Recognition of an archaeal TIGR04076 family protein by a minibinder

The site on this archaeal TIGR04076 family protein posed a problem of mixed chemistry. Aromatic rings, prolines and a methionine lay among charged side chains and exposed backbone groups, spread over helices, loops and strands. A binder had to cover the nonpolar surface while finding partners for any polar groups it shielded from water.

Target sequence: MYKLILEVTQVPKKCAAGYKIGDKIVIEDPKIMLNESTNVCLYALSSLMPYLTPLSRELMKDDWMSNVTELSCQDPSDAVRFRVTRVKSTP

Starting 90-residue minibinder: GIFSSLEDQYAAFEGLQALSQYARDHGLSEEDIEKFLRSWFRNVGRPELAEEVLRIFGAKELKEKLEKLKEKKSNYEAARELFEELLRRQ

Computed backbone of the complex, before any changes:
């Protein structure tokens, strides 16, 4: 399993959740790691949810999901954007 | 059809939602759509659902629908519309 680090790389002009560049949301499926994460915007979470399980898995060689390195909330024109980093969990 | 159980319907909807969101953000070729769907469904433990989605729509039609829907619909609405059509055609 892989830990997911979602780092904010873009914020909209007015962000209701108050995100700043560099803020992180850390996922160890099925948990959001609260002690390693900022506040989680409900609308950002809804856009991220479909990716959390597949990105947390051990991906096969050349798996398409390895190309998913940036995610955004539902309004891509002026959205919160996240860089996705996958970190292999220690045994 | 294969999408008769609630569990399979949830997986199909989530997969279409992920595809629609990613296609809006990055654009996807027909080949990329096929690879995305197969990868997504395999990694949630339901690889057979990717093949059924591709059998019903095909990557070309999916690409065309995704491009049209992004102009008029939110991602959630686009995914729901694709999902409803999937259920009608199964």
């Amino acid at each position: 399993m892989y830990k997911l680090i979602l780092e904010v790389t873009q914020v909209p002009k007015k962000c209701a959740a108050g995100y700043k560049i560099g803020d992180k949301i850390v996922i160890e499926d099925p948990k959001i790691m609260l002690n390693e994460s900022t506040n989680v915007c409900l609308y950002a979470l809804s856009s991220l949810m479909p990716y959390l399980t597949p990105l947390s898995r051990e991906l096969m060689k050349d798996d398409w999901m390895s190309n998913v390195t940036e995610l955004s909330c539902q309004d891509p024109s002026d959205a919160v954007r996240f860089r996705v980093t996958r970190v292999k969990s220690t045994p | 059809g294969i999408f008769s159980s609630l569990e399979d319907q949830y997986a199909a909807f989530e997969g279409l939602q992920a595809l629609s969101q990613y296609a809006r953000d990055h654009g996807l070729s027909e080949e990329d759509i096929e690879k995305f769907l197969r990868s997504w469904f395999r990694n949630v433990g339901r690889p057979e659902l990717a093949e059924e989605v591709l059998r019903i729509f095909g990557a070309k039609e999916l690409k065309e629908k995704l491009e049209k829907l992004k102009e008029k619909k939110s991602n959630y609405e686009a995914a729901r519309e694709l999902f409803e059509e999937l259920l009608r055609r199964q």

The starting design met the target chiefly through its first two helices. Each mutant was made from the best design so far, called the template, and compared with it. All structures and all gains, losses and ties described here were computed, not measured. Mutations always refer to the binder.

Mutant 1. A18D changed a helix 1 alanine that lay against target Y51 and hydrogen-bonded to it through the backbone. The predicted effect was severely detrimental, and the template was kept. No reliable binding geometry emerged. Aspartate probably brought both extra bulk and a poorly solvated charge into a space suited to a methyl group.

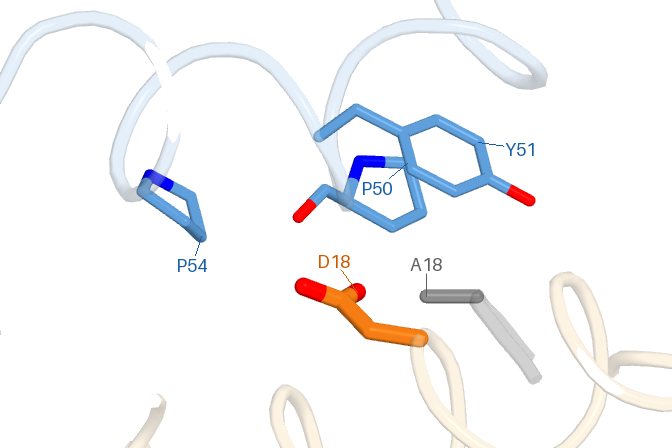
A18D beside target P50, Y51 and P54, with the old side chain in gray, the new one in orange and target residues in blue. Throughout, dashed lines are the polar contacts of just the one model drawn; the description keeps to bonds found in a majority of the models.

Mutant 2. A18W placed tryptophan at the same contact with target Y51. The template was predicted to remain by far the better binder, and the mutant could not be positioned with confidence. Since a large nonpolar ring fared as badly as a charge, lack of room was the likely common cause.

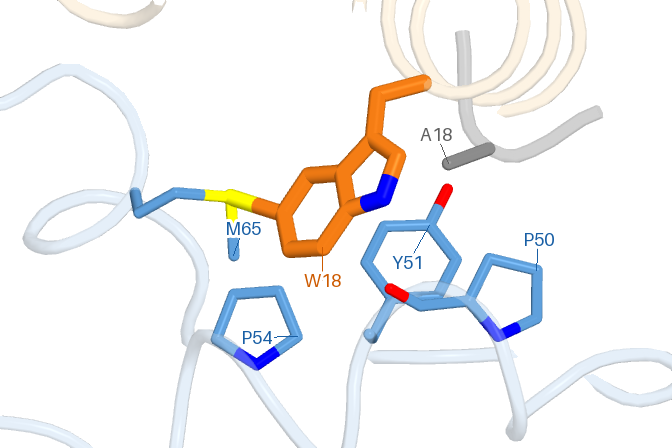
A18W with target P50, Y51, P54 and M65.

Mutant 3. Y22I/D32K altered both interface helices. Y22 had touched target V68 and made hydrogen bonds involving target Y51 and the N67 backbone, while D32 rested against target W64. Predicted binding strength fell sharply, and the pair was discarded. The model found no dependable complex. Isoleucine lacks the reach and hydroxyl of tyrosine, and lysine reversed a charge, but their effects could not be separated.

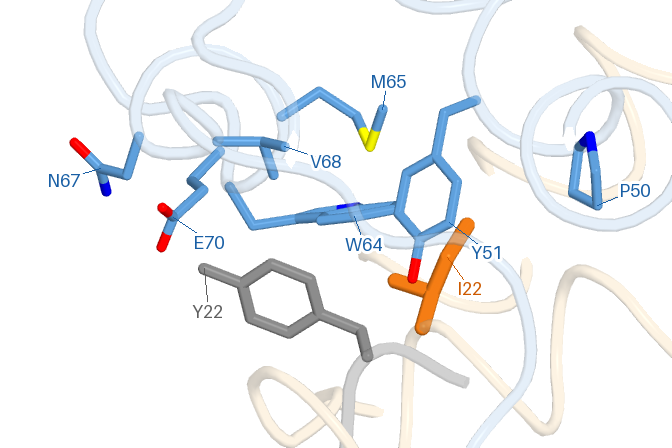
Y22I among target P50, Y51, W64, M65, N67, V68 and E70.

Mutant 4. D32F/F36Y/W40I remodelled one face of helix 2. D32 had contacted target W64, and F36 target Y51, W64 and M65. W40 had covered target P54 and M65 and hydrogen-bonded to the P50 backbone. The combination was expected to weaken the complex greatly and was dropped. Its placement on the target was uncertain. Added bulk at 32, a hydroxyl in nonpolar surroundings at 36 or the missing ring and donor at 40 could each have contributed.

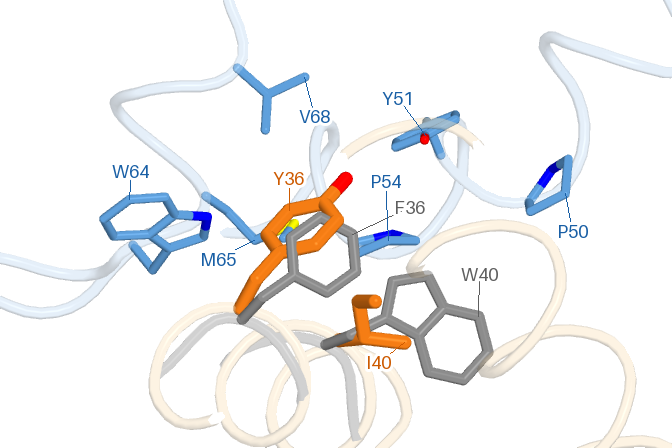
F36Y and W40I laid onto the earlier design's pose, with target P50, Y51, P54, W64, M65 and V68.

Mutant 5. K35Y replaced a helix 2 lysine that leaned on target W64. The computed verdict was strongly unfavorable, so lysine stayed. No convincing arrangement of the two proteins was obtained. A flexible lysine can lay its methylene groups along an indole and keep its charge in water, a fit that a rigid ring perhaps could not reproduce.

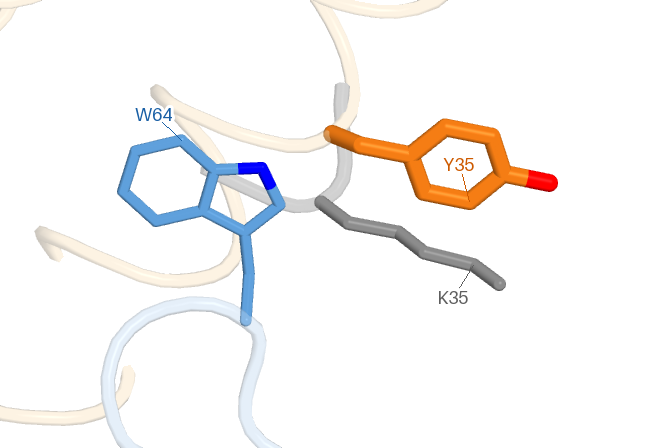
K35Y next to target W64.

Mutant 6. R24F changed a helix 1 residue with no lasting contact to the target. The mutant was predicted to outperform the template and took its place. F24 made no lasting contact either, but its neighbor D25 gained a salt bridge to target R81. Removing the adjacent positive charge may have freed the aspartate for this pairing, so the benefit appeared to be indirect.

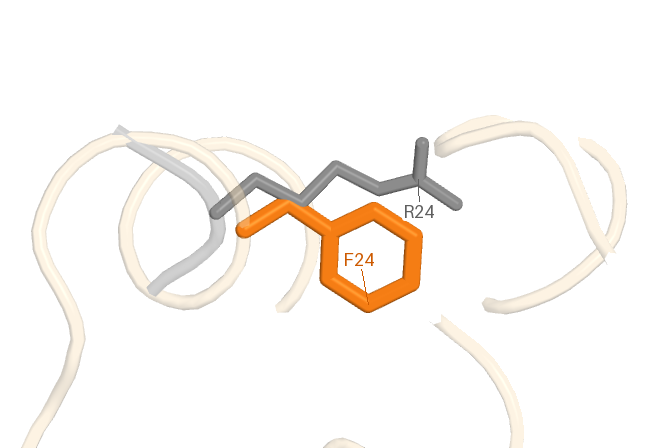
R24F, with no target residue near enough to be drawn.

Mutant 7. W40Y exchanged the helix 2 ring that covered target P54 and M65 and hydrogen-bonded to the P50 backbone. Modelled binding strength persisted at about the same level, and the template was unchanged. Tyrosine preserved all these interactions and also lay against P50. Its hydroxyl could apparently stand in for the indole NH, suggesting that either aromatic donor suited the position.

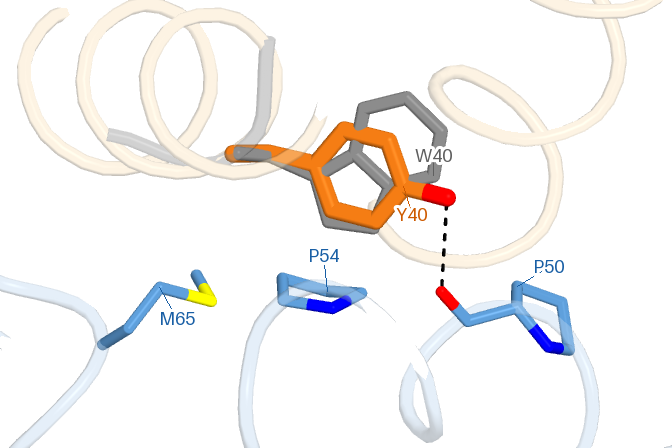
W40Y with target P50, P54 and M65.

Mutant 8. E14L/D25M/K72S combined two helix 1 mutations with one in a loop. E14 had grazed target P50, D25 had hydrogen-bonded to target S72 and paired with R81, and binder K72 had no regular partner. The set was expected to weaken the complex and was not retained. L14 settled against P50, and M25 spread over target E70, L71, S72 and R81. Binder Q17, N75 and Y76 gained hydrogen bonds, whereas Q21 lost its packing against target S47 and H26 its bond to the target E70 backbone. The polar losses may have outweighed the gains, but no single mutation could be blamed.

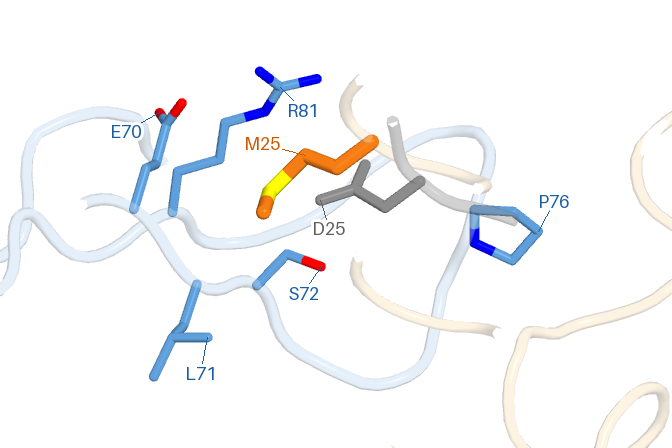
D25M with target E70, L71, S72, P76 and R81.

Mutant 9. A18S/R42E/N75L involved three helices. A18 had adjoined target Y51, R42 had touched target M60 and formed a salt bridge with D63, and N75 had brushed target Q74. The prediction was heavily against this mutant, which was set aside. No trustworthy bound structure resulted. Serine may have crowded Y51, as suspected for the other replacements of A18, and glutamate could have repelled D63; neither explanation was tested separately.

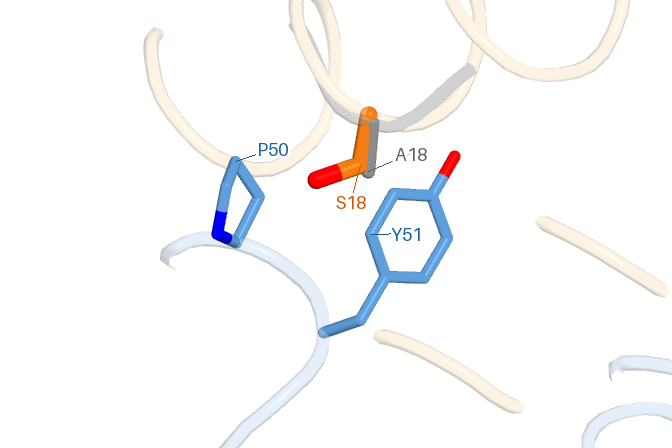
A18S laid onto the earlier design's pose, beside target P50 and Y51.

Mutant 10. D25M/W40Y/E71G revisited two positions and added a loop mutation. D25 had bonded to target S72 and R81, W40 had engaged target P50, P54 and M65, and binder E71 had no stable contact. The mutant was predicted to be the better binder and became the template. M25 again spanned target E70, L71, S72 and R81, Y40 behaved as before, and G71 lightly touched target P76. Binder Q21 shifted its packing from target S47 to L71 and S72, Q17 gained a hydrogen bond to target Q74, and H26 again lost its bond. Broader coverage of the target's strands plausibly helped. Methionine had also appeared in the poorer mutant 8, however, so the credit belonged to the combination.

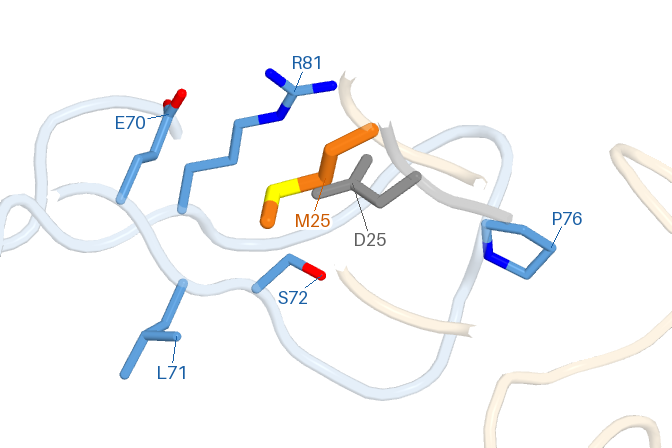
D25M, in mutant 10, with target E70, L71, S72, P76 and R81.

Mutant 11. I2K changed a residue near the binder's amino terminus that did not engage the target. Predicted affinity held roughly steady, and the mutation was not adopted. Lysine found no partner either, and presumably lay too far from the site for its charge to matter.

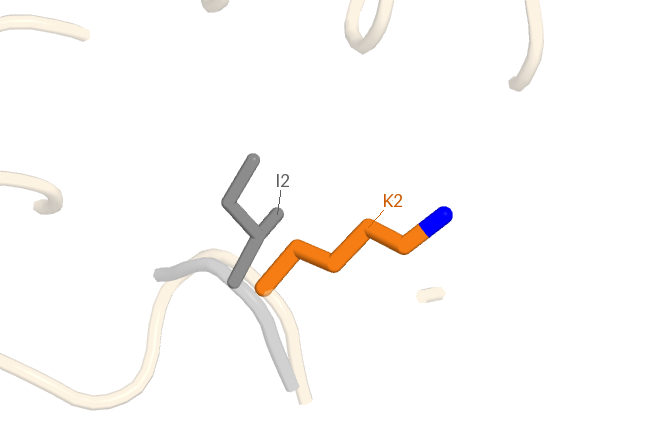
I2K, with no target residue within drawing distance.

Mutant 12. K73R replaced a loop lysine in glancing contact with target P76. It was expected to leave the complex essentially unchanged, and the template stood. Arginine made the same marginal contact, probably because it conserved both the charge and the long, flexible chain.

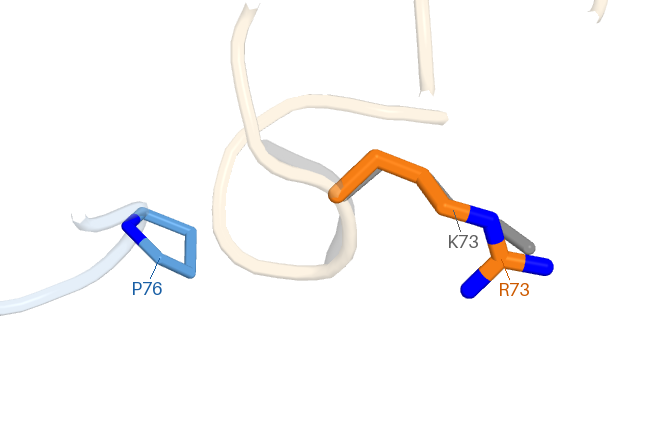
K73R near target P76.

Mutant 13. Q21F/K73S/N75V replaced two amides and that same lysine, which had skimmed target P76. In the current template, Q21 of helix 1 hydrogen-bonded to target S47 and the S47 and S72 backbones while touching Y51, L71 and S72. N75 of helix 5 hydrogen-bonded to target S47, the C73 backbone and Q74. The computed effect was highly detrimental, and the mutant was rejected. F21 still contacted target S47, Y51, L71 and S72, and V75 touched Q74, but all the hydrogen bonds of both positions disappeared. Binder residue 73 lost contact, as did E14 with target P50, Q17 with Q74 and M25 with S72, although R42 regained target M60. Covering polar groups without satisfying them was the likely cost, though it could not be assigned to one mutation.

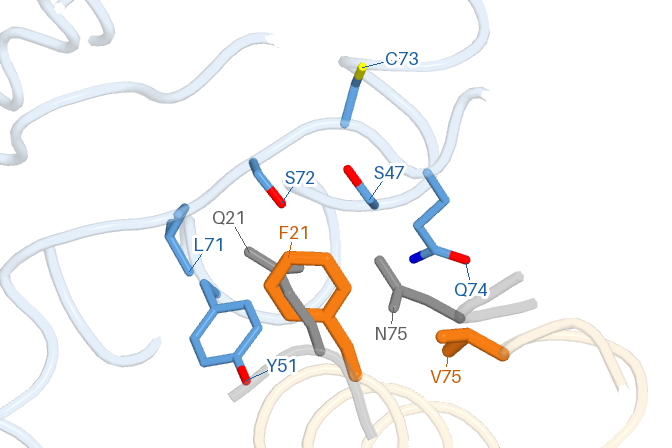
Q21F and N75V with target S47, Y51, L71, S72, C73 and Q74.

Mutant 14. F24A/R42A/S74T altered F24, now just reaching target P76; R42, paired with target D63; and the loop residue S74, which lay against target Q74. The template was predicted to remain the better binder. Neither alanine held a contact, and although T74 still touched Q74, binder N75 lost its packing there and its hydrogen bond to target S47. The missing salt bridge and the disturbance of N75 were both plausible causes.

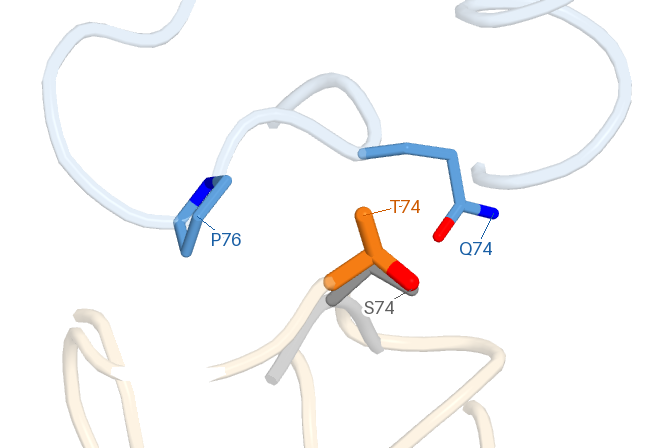
S74T with target Q74 and P76.

Mutant 15. S39L replaced a helix 2 serine that nestled against target W64 and M65 and hydrogen-bonded to D63 and the M65 backbone. Modelled binding strength dropped steeply, and serine was kept. The mutant had no well-defined position on the target. Leucine was probably too large, and its side chain could supply neither hydrogen bond.

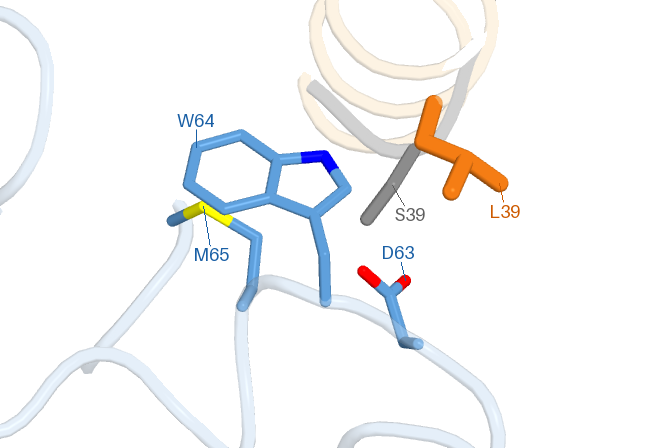
S39L with target D63, W64 and M65.

Mutant 16. D32F, this time alone, changed the aspartate resting against target W64. It was expected to weaken the complex substantially and was not carried forward. F32 still touched W64, but binder Y22 lost contact with target V68, L28 with W64 and F36 with M65. The larger side chain seemed to pry neighboring surfaces apart, which may also have contributed in mutant 4.

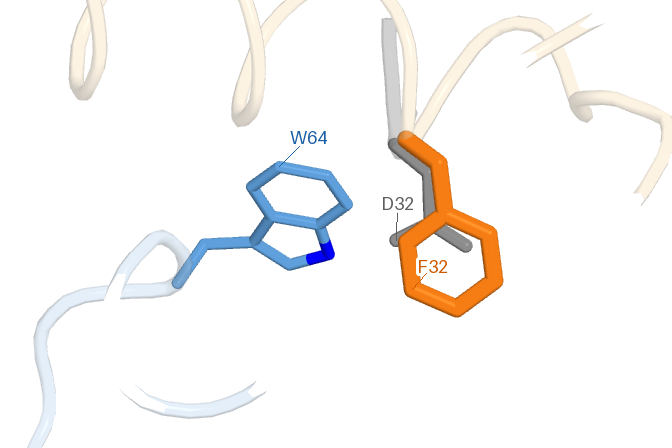
D32F beside target W64.

Mutant 17. P47E/F83L changed residues in binder helices 3 and 5, neither in sustained contact with the target. The predicted effect was beneficial, and both were carried forward. Neither new residue engaged the target, and the only interface change was that binder N75 no longer packed against target Q74. The contacts did not explain the gain; an adjustment of the binder's own fold was one possibility.

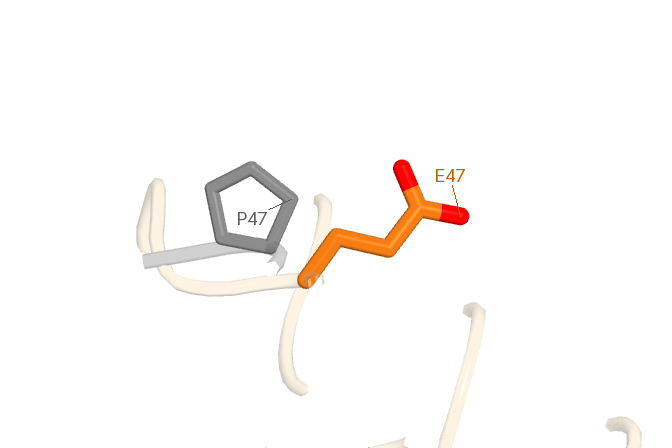
P47E, with no target residue close enough to appear.

Mutant 17 was the best design overall and carried R24F/D25M/W40Y/P47E/E71G/F83L. Its interface was modelled with confidence, and it was predicted to bind far better than the starting design.

Final sequence: GIFSSLEDQYAAFEGLQALSQYAFMHGLSEEDIEKFLRSYFRNVGREELAEEVLRIFGAKELKEKLEKLKGKKSNYEAARELLEELLRRQ

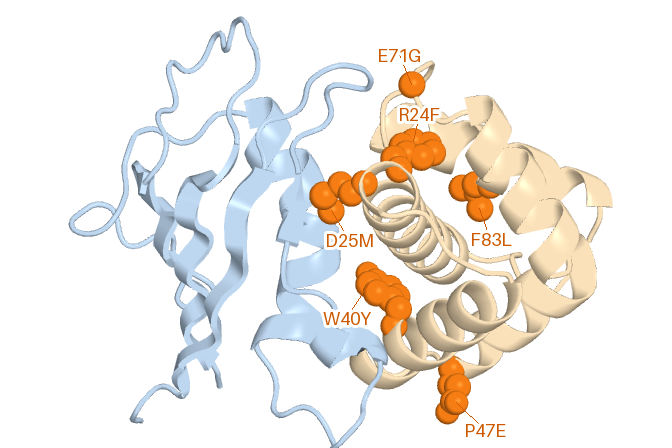
The final complex, with the target in pale blue, the binder in pale orange and side chains differing from the start as orange spheres.

For this target, the predictions favored a close fit on the surface formed by its P50, Y51, P54, W64 and M65. That meant alanine at binder position 18, a small hydroxyl-bearing serine at 39, and an aromatic hydrogen-bond donor, tryptophan or tyrosine, at 40. D32 and K35 were best left flanking target W64. Y22 and F36 supplied further aromatic contact, although each was mutated only alongside other residues.

Around this core, and on evidence from combined mutations, the predictions favored the amides Q21 and N75 facing target S47 and the S72 to Q74 segment, and a positive R42 opposite target D63. Position 25 accommodated either an aspartate paired with target R81 or, in suitable company, a methionine lying across the strands. The changes to avoid were added bulk at 18 or 39, aromatic rings at 32 or 35, and nonpolar replacements that left the target's hydrogen-bonding groups without partners.